Substitutions in a minibinder directed at the condensin complex protein MksE

The surface covered by the binder was a largely helical face of MksE, a condensin complex protein from an unclassified Colwellia, where aliphatic and aromatic side chains lay among charged ones. All structures and binding outcomes described here were computed predictions rather than measurements.

Target sequence (possibly one domain of the protein): MFDKRKSIEIYHQLMNGKVINKHKIVNDGTRAENGLYSEIIENLDDYSKQYIMAGYEFVGLEGLPYFYIREAGTDYISDLDRKIYILLLIIFRYVSQKYSMDKLTHEAGGLSAFDLEEIDNDESFKELAHKAQIGAASISKGIETNLVNKNFMLAKPTGELVLSDVGQAFLEEVKGIYSNIEIDNY

Starting binder, 66 residues: MFFKLSDKPVPNSFEFIFDLHLYVFVNGGGDKTVRKLFRIFRKYKEKLKGMTKKETIEFLLKKFEE

A model of the two together, with the target as the first chain:
């Protein structure tokens, strides 16, 4: 039987374009199970049918560690999805030249305010963000609006930003293309 | 693409992967375009050894259009 209070919160998050990740960051800075994700899993037919009947695609039904909705019939890249992916790629590119990629996932890691300032002041990233029409006053503001507020990145209690489950999935997809694990078998 | 292109040889590295993704998405492409370019990259990997990032991207785009 579904939990009515969780159903209302799930609705508010999904309809505001947020991802419901398997894990959240709790007050001690550790990752813990997200009760909203568990509620969907335990009542999967009820939650998926609700949004499918409303004309949405319900993404995550194949056992992904996250759920989100998008309008049915939309193709790969909406303008919003494009902005999200470009901002994530800027972050990946920044981290790859300065740190181990584990910085984005490790409990002791995360993008600091200093890292965000360095990204904001990078002339190449500024040119990319401008050409991509991110539209924010700065790349760090774009990250807040498009990644943190949509749950692609999570803020630790100490303020550093780490990848959520959906953020990690995108990183692994990009890495998988390079490592040829995802080669079409030939 | 306005990202500064290095004239150093392209290593198999996250930097090249992220740069190629950025190039595609900034120019209005998507995941299908990225996957096709990486399939071409894998097909010609030995020929591409020693090429700069700029030369590699130019080669991939040329093959993509063929």
């Amino acid at each position: 039987m579904f939990d009515k209070r969780k159903s209302i919160e799930i609705y508010h998050q999904l309809m505001n374009g947020k991802v419901i990740n398997k894990h959240k960051i709790v007050n001690d800075g550790t990752r813990a199970e997200n009760g909203l994700y568990s509620e969907i899993i335990e009542n999967l037919d009820d939650y998926s049918k609700q949004y499918i009947m409303a004309g949405y695609e319900f993404v995550g039904l194949e056992g992904l560690p996250y759920f989100y909705i998008r309008e049915a019939g939309t193709d790969y890249i909406s303008d919003l999805d494009r902005k999200i992916y470009i901002l994530l790629l800027i972050i990946f590119r920044y981290v790859s030249q300065k740190y181990s990629m584990d910085k984005l996932t490790h409990e002791a890691g995360g993008l600091s305010a200093f890292d965000l300032e360095e990204i904001d002041n990078d002339e190449s990233f500024k040119e990319l963000a401008h050409k991509a029409q991110i539209g924010a006053a700065s790349i760090s503001k774009g990250i807040e609006t498009n990644l943190v507020n949509k749950n692609f990145m999570l803020a630790k209690p100490t303020g550093e930003l780490v990848l959520s489950d959906v953020g990690q999935a995108f990183l692994e997809e990009v890495k998988g293309i390079y490592s040829n694990i995802e080669i079409d078998n030939y | 693409m306005f990202f500064k292109l290095s004239d150093k040889p392209v290593p198999n590295s996250f930097e090249f992967i992220f740069d190629l993704h950025l190039y595609v998405f900034v120019n209005g492409g998507g995941d299908k375009t990225v996957r096709k370019l990486f399939r071409i990259f894998r097909k010609y990997k030995e020929k591409l050894k020693g090429m700069t990032k700029k030369e590699t991207i130019e080669f991939l785009l040329k093959k993509f259009e063929e």

Substitutions always refer to the binder. Each variant was compared with the parent sequence, meaning the best design up to that point.

1. H to F at position 21 replaced a first-helix histidine that rested against target L89 and V174. The variant was predicted to bind worse, and the starting sequence was kept. No reliable docking arrangement emerged, so the contacts could not explain why an apparently suitable nonpolar ring fared poorly here.

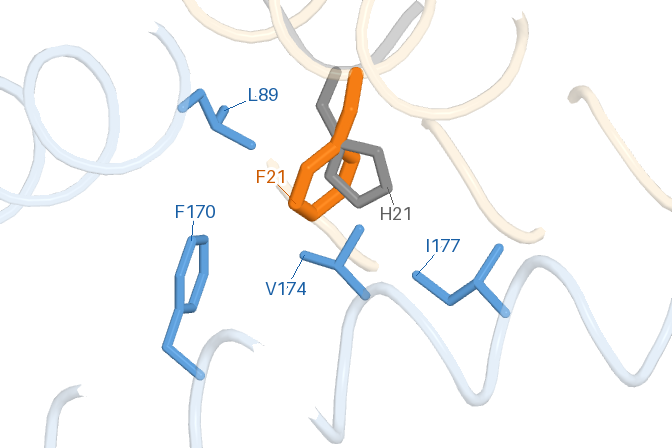
H to F at position 21 beside target L89, F170, V174 and I177, with the old side chain in gray, the new one in orange and target residues in blue. Throughout, dashed lines are the polar contacts of just the one model drawn; only those that persist from model to model count as bonds in the text.

2. R to K at position 35, in the second helix, exchanged an arginine that formed a salt bridge with target E173 and leaned on I177. Predicted binding was about the same, and the parent sequence stood. Lysine lost the I177 contact but kept the bridge, consistent with its shared positive charge.

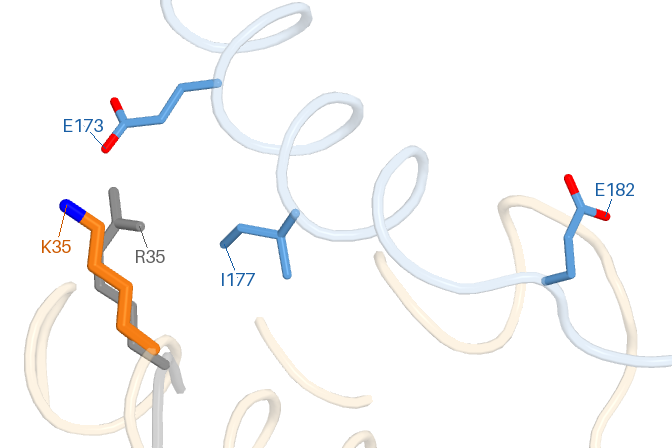
R to K at position 35, with target E173, I177 and E182.

3. F to D at position 18 was combined with R to K at position 39. The phenylalanine nestled among target F92, R93, S96, M101, L171 and V174, whereas the arginine had no stable partner. This pair was predicted to bind far worse and was dropped. The binder could not be placed with confidence. Burying a carboxylate in a mostly nonpolar pocket was the likelier cause, although neither substitution was tested alone.

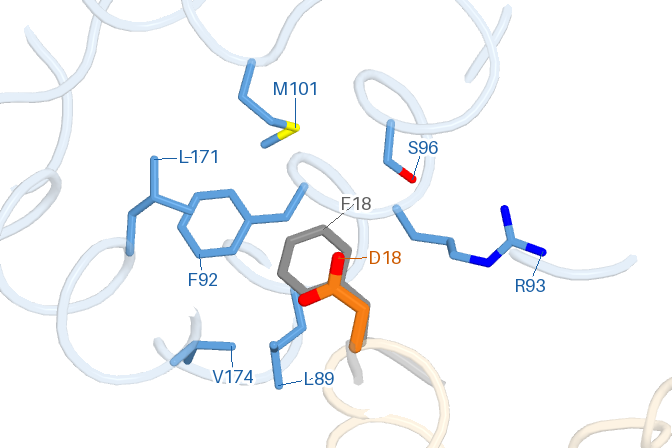
F to D at position 18, overlaid on the earlier design's pose, with target F92, R93, S96, M101, L171 and V174.

4. D to L at position 31 removed a second-helix carboxylate lying near the similarly charged target E173. The variant was predicted to bind better and became the parent sequence. Leucine only grazed E173, so the gain probably reflected relief of repulsion more than new packing. Binder F25 also acquired a backbone hydrogen bond to target R82.

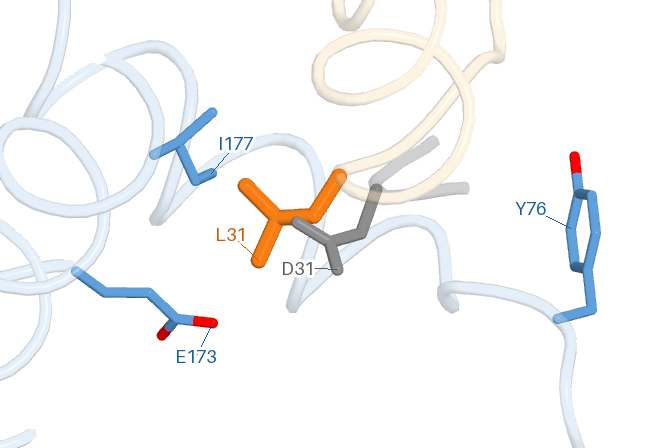
D to L at position 31, with target Y76, E173 and I177.

5. S to E at position 13 altered a first-helix serine with no persistent target contact. Predicted binding hardly changed, and the substitution was not kept. Glutamate lay against target Y178, but losses elsewhere, including the bridge from binder R35 to target E173, may have offset this.

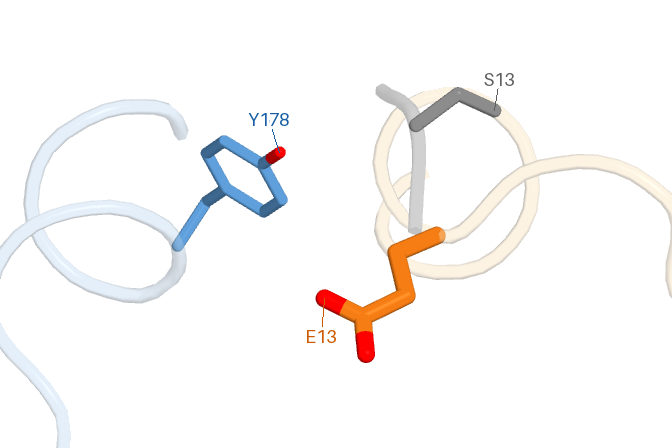
S to E at position 13, with target Y178.

6. R to K at position 42 changed a second-helix arginine that brushed target N180 and D184. The variant was predicted to bind about as well as the parent sequence, which remained. Lysine formed a salt bridge with D184, perhaps too exposed to water to contribute much.

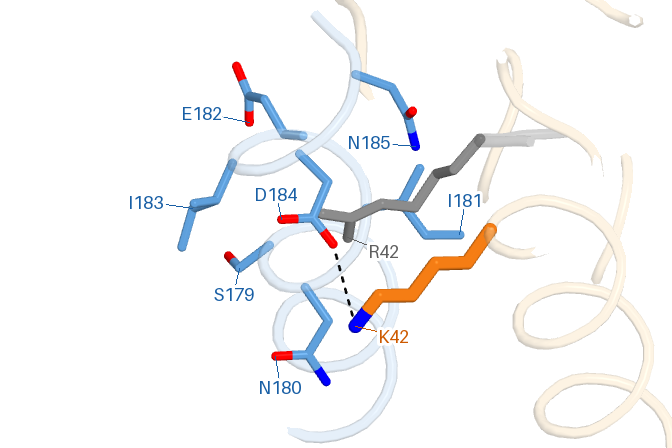
R to K at position 42, with target residues S179 through N185.

7. K to R at position 4, N to S at position 12, F to N at position 14 and F to M at position 18 were made together. The first two residues, both in a loop, skimmed target S124 and Y178, respectively. Binder F14 contacted target M101 and K175, and binder F18 filled its pocket. Worse binding was predicted, and the set was discarded. The arginine hydrogen-bonded to S124 and the serine made no lasting contact. The asparagine scarcely reached S96 and M101, while the methionine retained only F92, R93 and V174. Thinner nonpolar packing plausibly explained the decline.

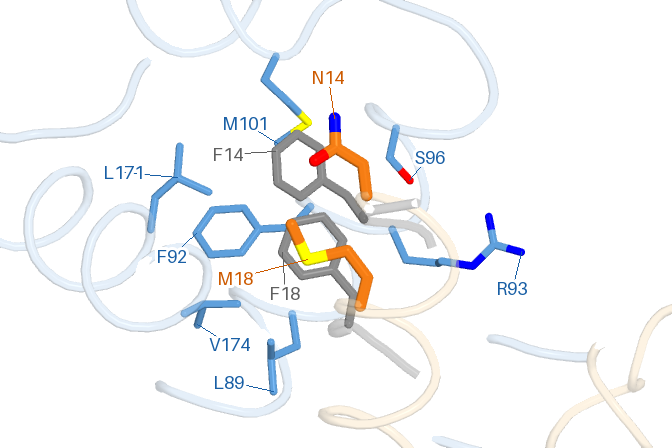
F to M at position 18 and F to N at position 14, with target F92, R93, S96, M101, L171 and V174.

8. K to F at position 45 replaced a second-helix lysine that had no regular partner on the target. The prediction was essentially unchanged, as was the parent sequence. The ring settled against target Y186, a peripheral contact that apparently added little.

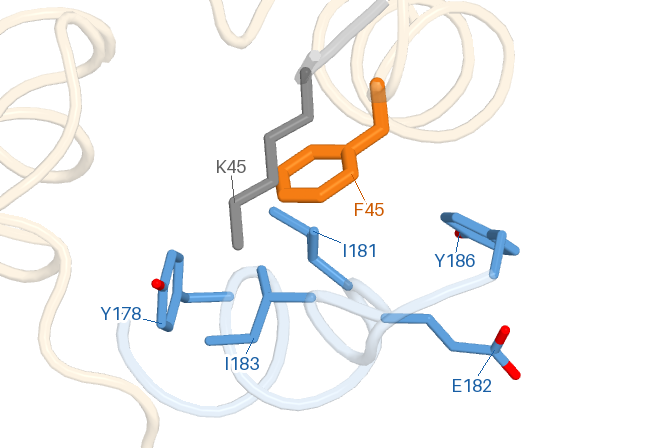
K to F at position 45, with target Y178, I181, E182, I183 and Y186.

9. The substitutions were F to S at position 3, P to R at position 11, E to I at position 15 and F to A at position 64. Binder F3 touched target L128, and binder E15 packed and formed a salt bridge with target R93. The other two made no consistent contact. The combination was predicted to bind better and was carried forward.

In a shifted pose, the serine formed a backbone hydrogen bond with target S100, and binder F2 reached target D102, K103 and H106. The isoleucine lay against R93 and Y186, the arginine grazed S96, and the alanine stayed clear. The salt bridge at position 15 thus seemed dispensable, though no single substitution could be credited.

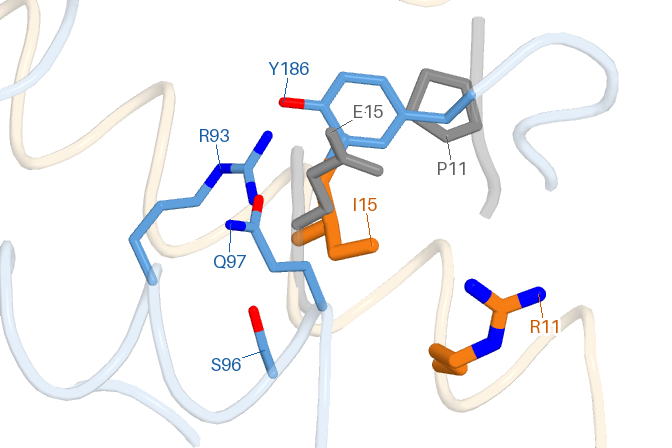
E to I at position 15 and P to R at position 11, with target R93, S96, Q97 and Y186.

10. F to L at position 14, H to F at position 21, F to L at position 38 and R to K at position 42 were combined. On the target, the old residues respectively met M101 and K175; L89 and V174; I177, Y178 and I181; and, faintly, I177. Predicted to bind better, this variant became the parent sequence.

Binder F21 spanned target L89, V174 and I177. Both leucines touched less than the rings they replaced, and the lysine had no stable partner. Since phenylalanine at position 21 had fared worse alone, its value apparently depended on context. The smaller residue at position 38 may have made room beside I177.

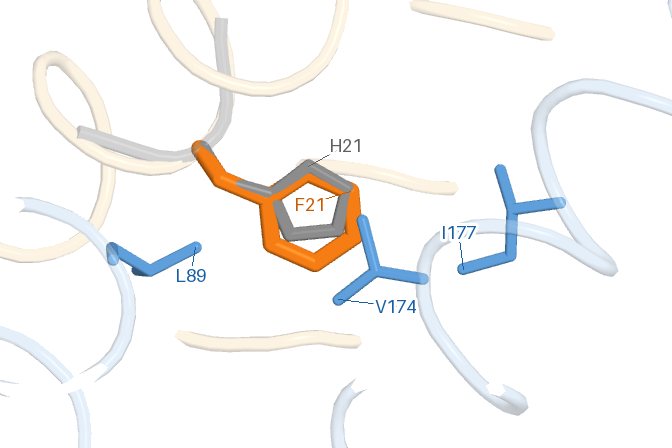
H to F at position 21, with target L89, V174 and I177.

11. S to E at position 13 was paired with R to E at position 35. The serine now contacted target Y178 and I183, hydrogen-bonding to the latter's backbone, while the arginine bridged to target E173. The pair was predicted to bind better, and both substitutions were adopted. The glutamates rested on Y178 and I177, respectively, and binder F2 left the patch around target K103. With two polar interactions lost, the contacts offered no clear explanation.

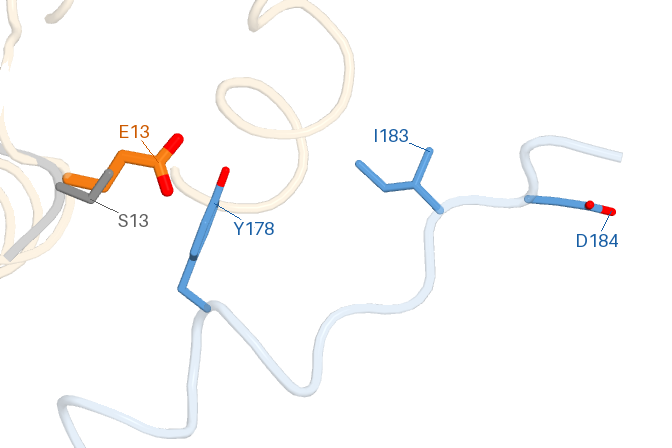
S to E at position 13, with target Y178, I183 and D184.

12. N to I at position 12 and V to I at position 34 changed a loop residue and a second-helix residue, neither in steady contact with the target. The variant was predicted to bind worse and was set aside. Neither isoleucine engaged the target, but binder L22 lost target R93 and binder L14 gained target Y178, suggesting an indirect effect.

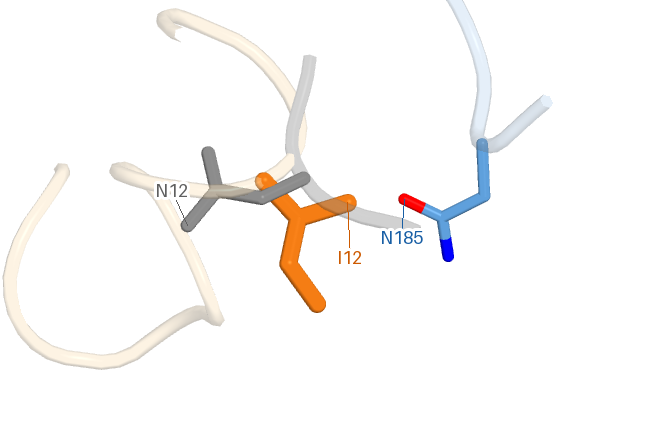
N to I at position 12, with target N185.

13. N to I at position 12 was then made alone, again replacing an asparagine without a target partner. Predicted binding stayed level, and the parent sequence was retained. The pose shifted, but the isoleucine remained unengaged. This implicated position 34, alone or in combination, in the preceding decline, possibly through crowding between the binder's helices.

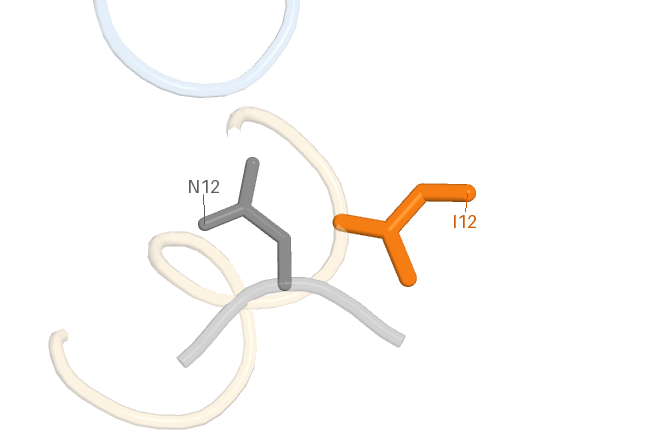
N to I at position 12, with no target residue near enough to be drawn.

14. This variant carried F to L at position 2, F to D at position 21, F to W at position 25 and L to I at position 31. The phenylalanines respectively contacted target L128; L89, V174 and I177; and Y85, I86 and L89. The leucine brushed target E173 and I177. Far worse binding was predicted, and none was kept.

The pose moved, and the new leucine had no partner. The tryptophan preserved the old contacts and added R82, while the isoleucine met I177. The aspartate stayed against L89 and hydrogen-bonded to Y178, but lost V174 and I177. Its charge on a nonpolar surface was a plausible but unproven cause.

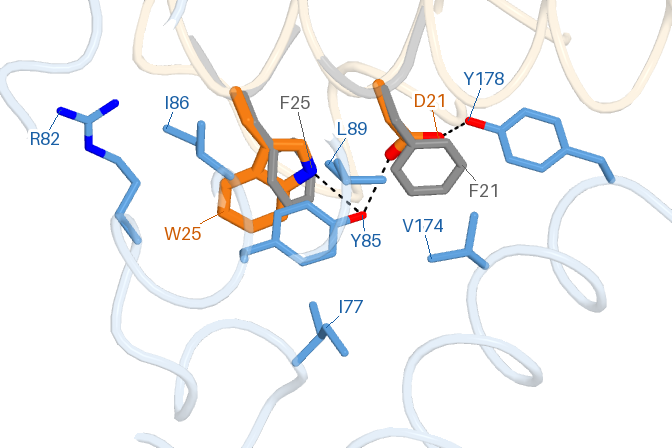
F to W at position 25 and F to D at position 21, with target R82, Y85, I86, L89, V174 and Y178.

15. K to S at position 49 altered a loop lysine that did not engage the target. No appreciable difference in binding was predicted, so the parent sequence stayed. Serine likewise made no contact, as expected away from the interface.

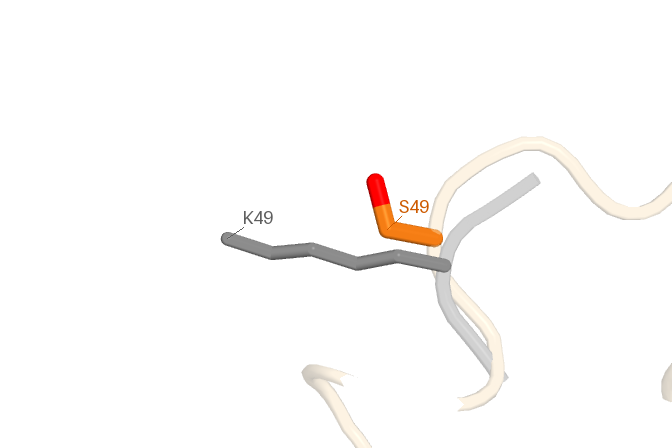
K to S at position 49, where no target residue lies close enough to be shown.

16. L to I at position 14, I to K at position 15, F to L at position 18 and V to A at position 34 were introduced together. Binder L14 touched target M101, binder I15 lay on target R93 and S96, and binder F18 occupied its pocket. The valine had no target partner. The variant was predicted to bind worse and was not adopted.

The pose shifted, with neither the new isoleucine nor the alanine holding a contact. The lysine brought positive charge beside R93, and the leucine at position 18 reached only F92 and R93. Repulsion and an underfilled pocket may both have contributed.

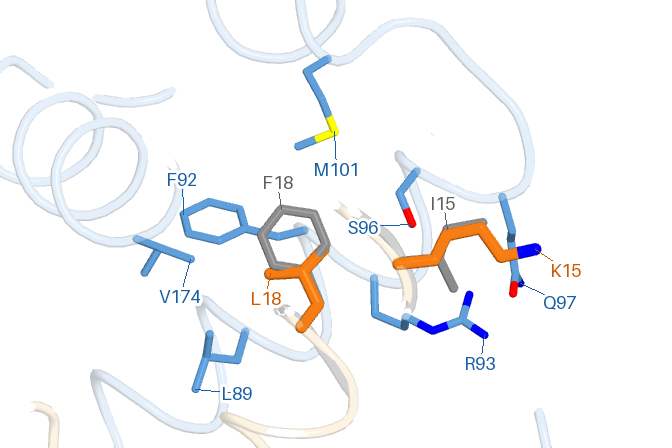
F to L at position 18 and I to K at position 15, with target F92, R93, S96, M101 and V174.

17. M to T at position 1 accompanied E to I at position 35. The methionine skimmed target E127 and K131, and the glutamate rested on target I177. The variant was predicted to bind much like the parent sequence, which was kept. In a shifted pose, threonine had no partner and isoleucine only grazed I177 and I181, suggesting that both positions were fairly tolerant.

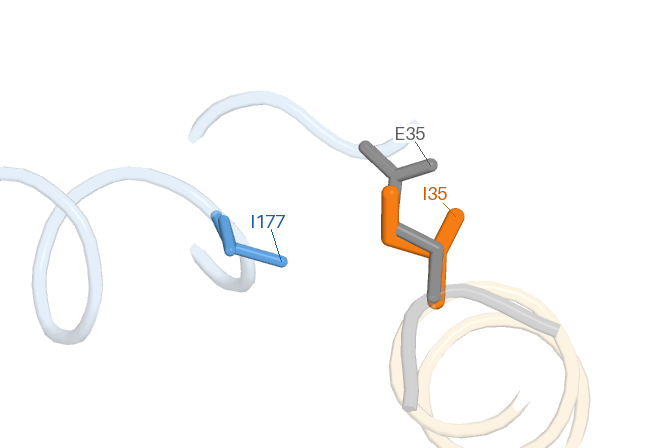
E to I at position 35, with target I177.

The best design was variant 11, which also carried the substitutions of variants 4, 9 and 10. It had a confidently modelled interface and was predicted to bind far better than the starting binder.

Final sequence: MFSKLSDKPVRNELIFIFDLFLYVFVNGGGLKTVEKLLRIFKKYKEKLKGMTKKETIEFLLKKAEE

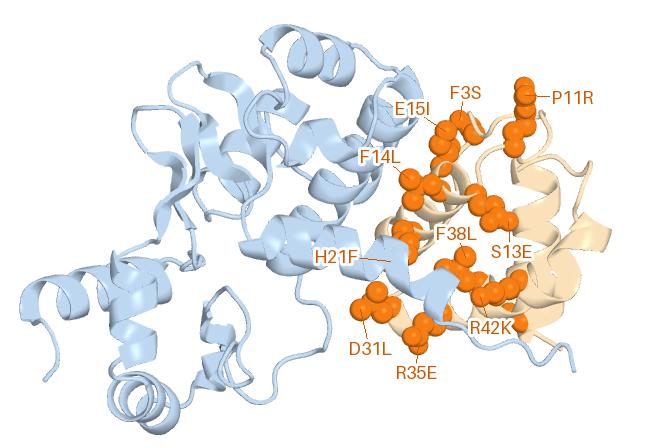
The whole final complex, with the target in pale blue, the binder in pale orange and side chains that differ from the start as orange spheres.

Overall, the predictions favored a nonpolar first-helix face built around binder F18, in the pocket lined by target F92, M101, L171 and V174. Every variant that replaced this ring was predicted to bind worse, although each carried other substitutions. Binder L22, F25 and V26 covered the patch around target I86 and L89, and phenylalanine at position 21 suited L89, V174 and I177 in the later background. Target R93 was met by a salt bridge from binder D19 and by nonpolar packing from binder I15. Target Y178 was enclosed by binder E13, I17, L38, F41 and K42.

The predictions also favored an uncharged residue at position 31, near target E173, and retention of valine at position 34. Added peripheral contacts brought little. The features to avoid appeared to be aspartate at positions 18 and 21, a smaller or non-aromatic side chain at position 18, and added positive charge beside target R93.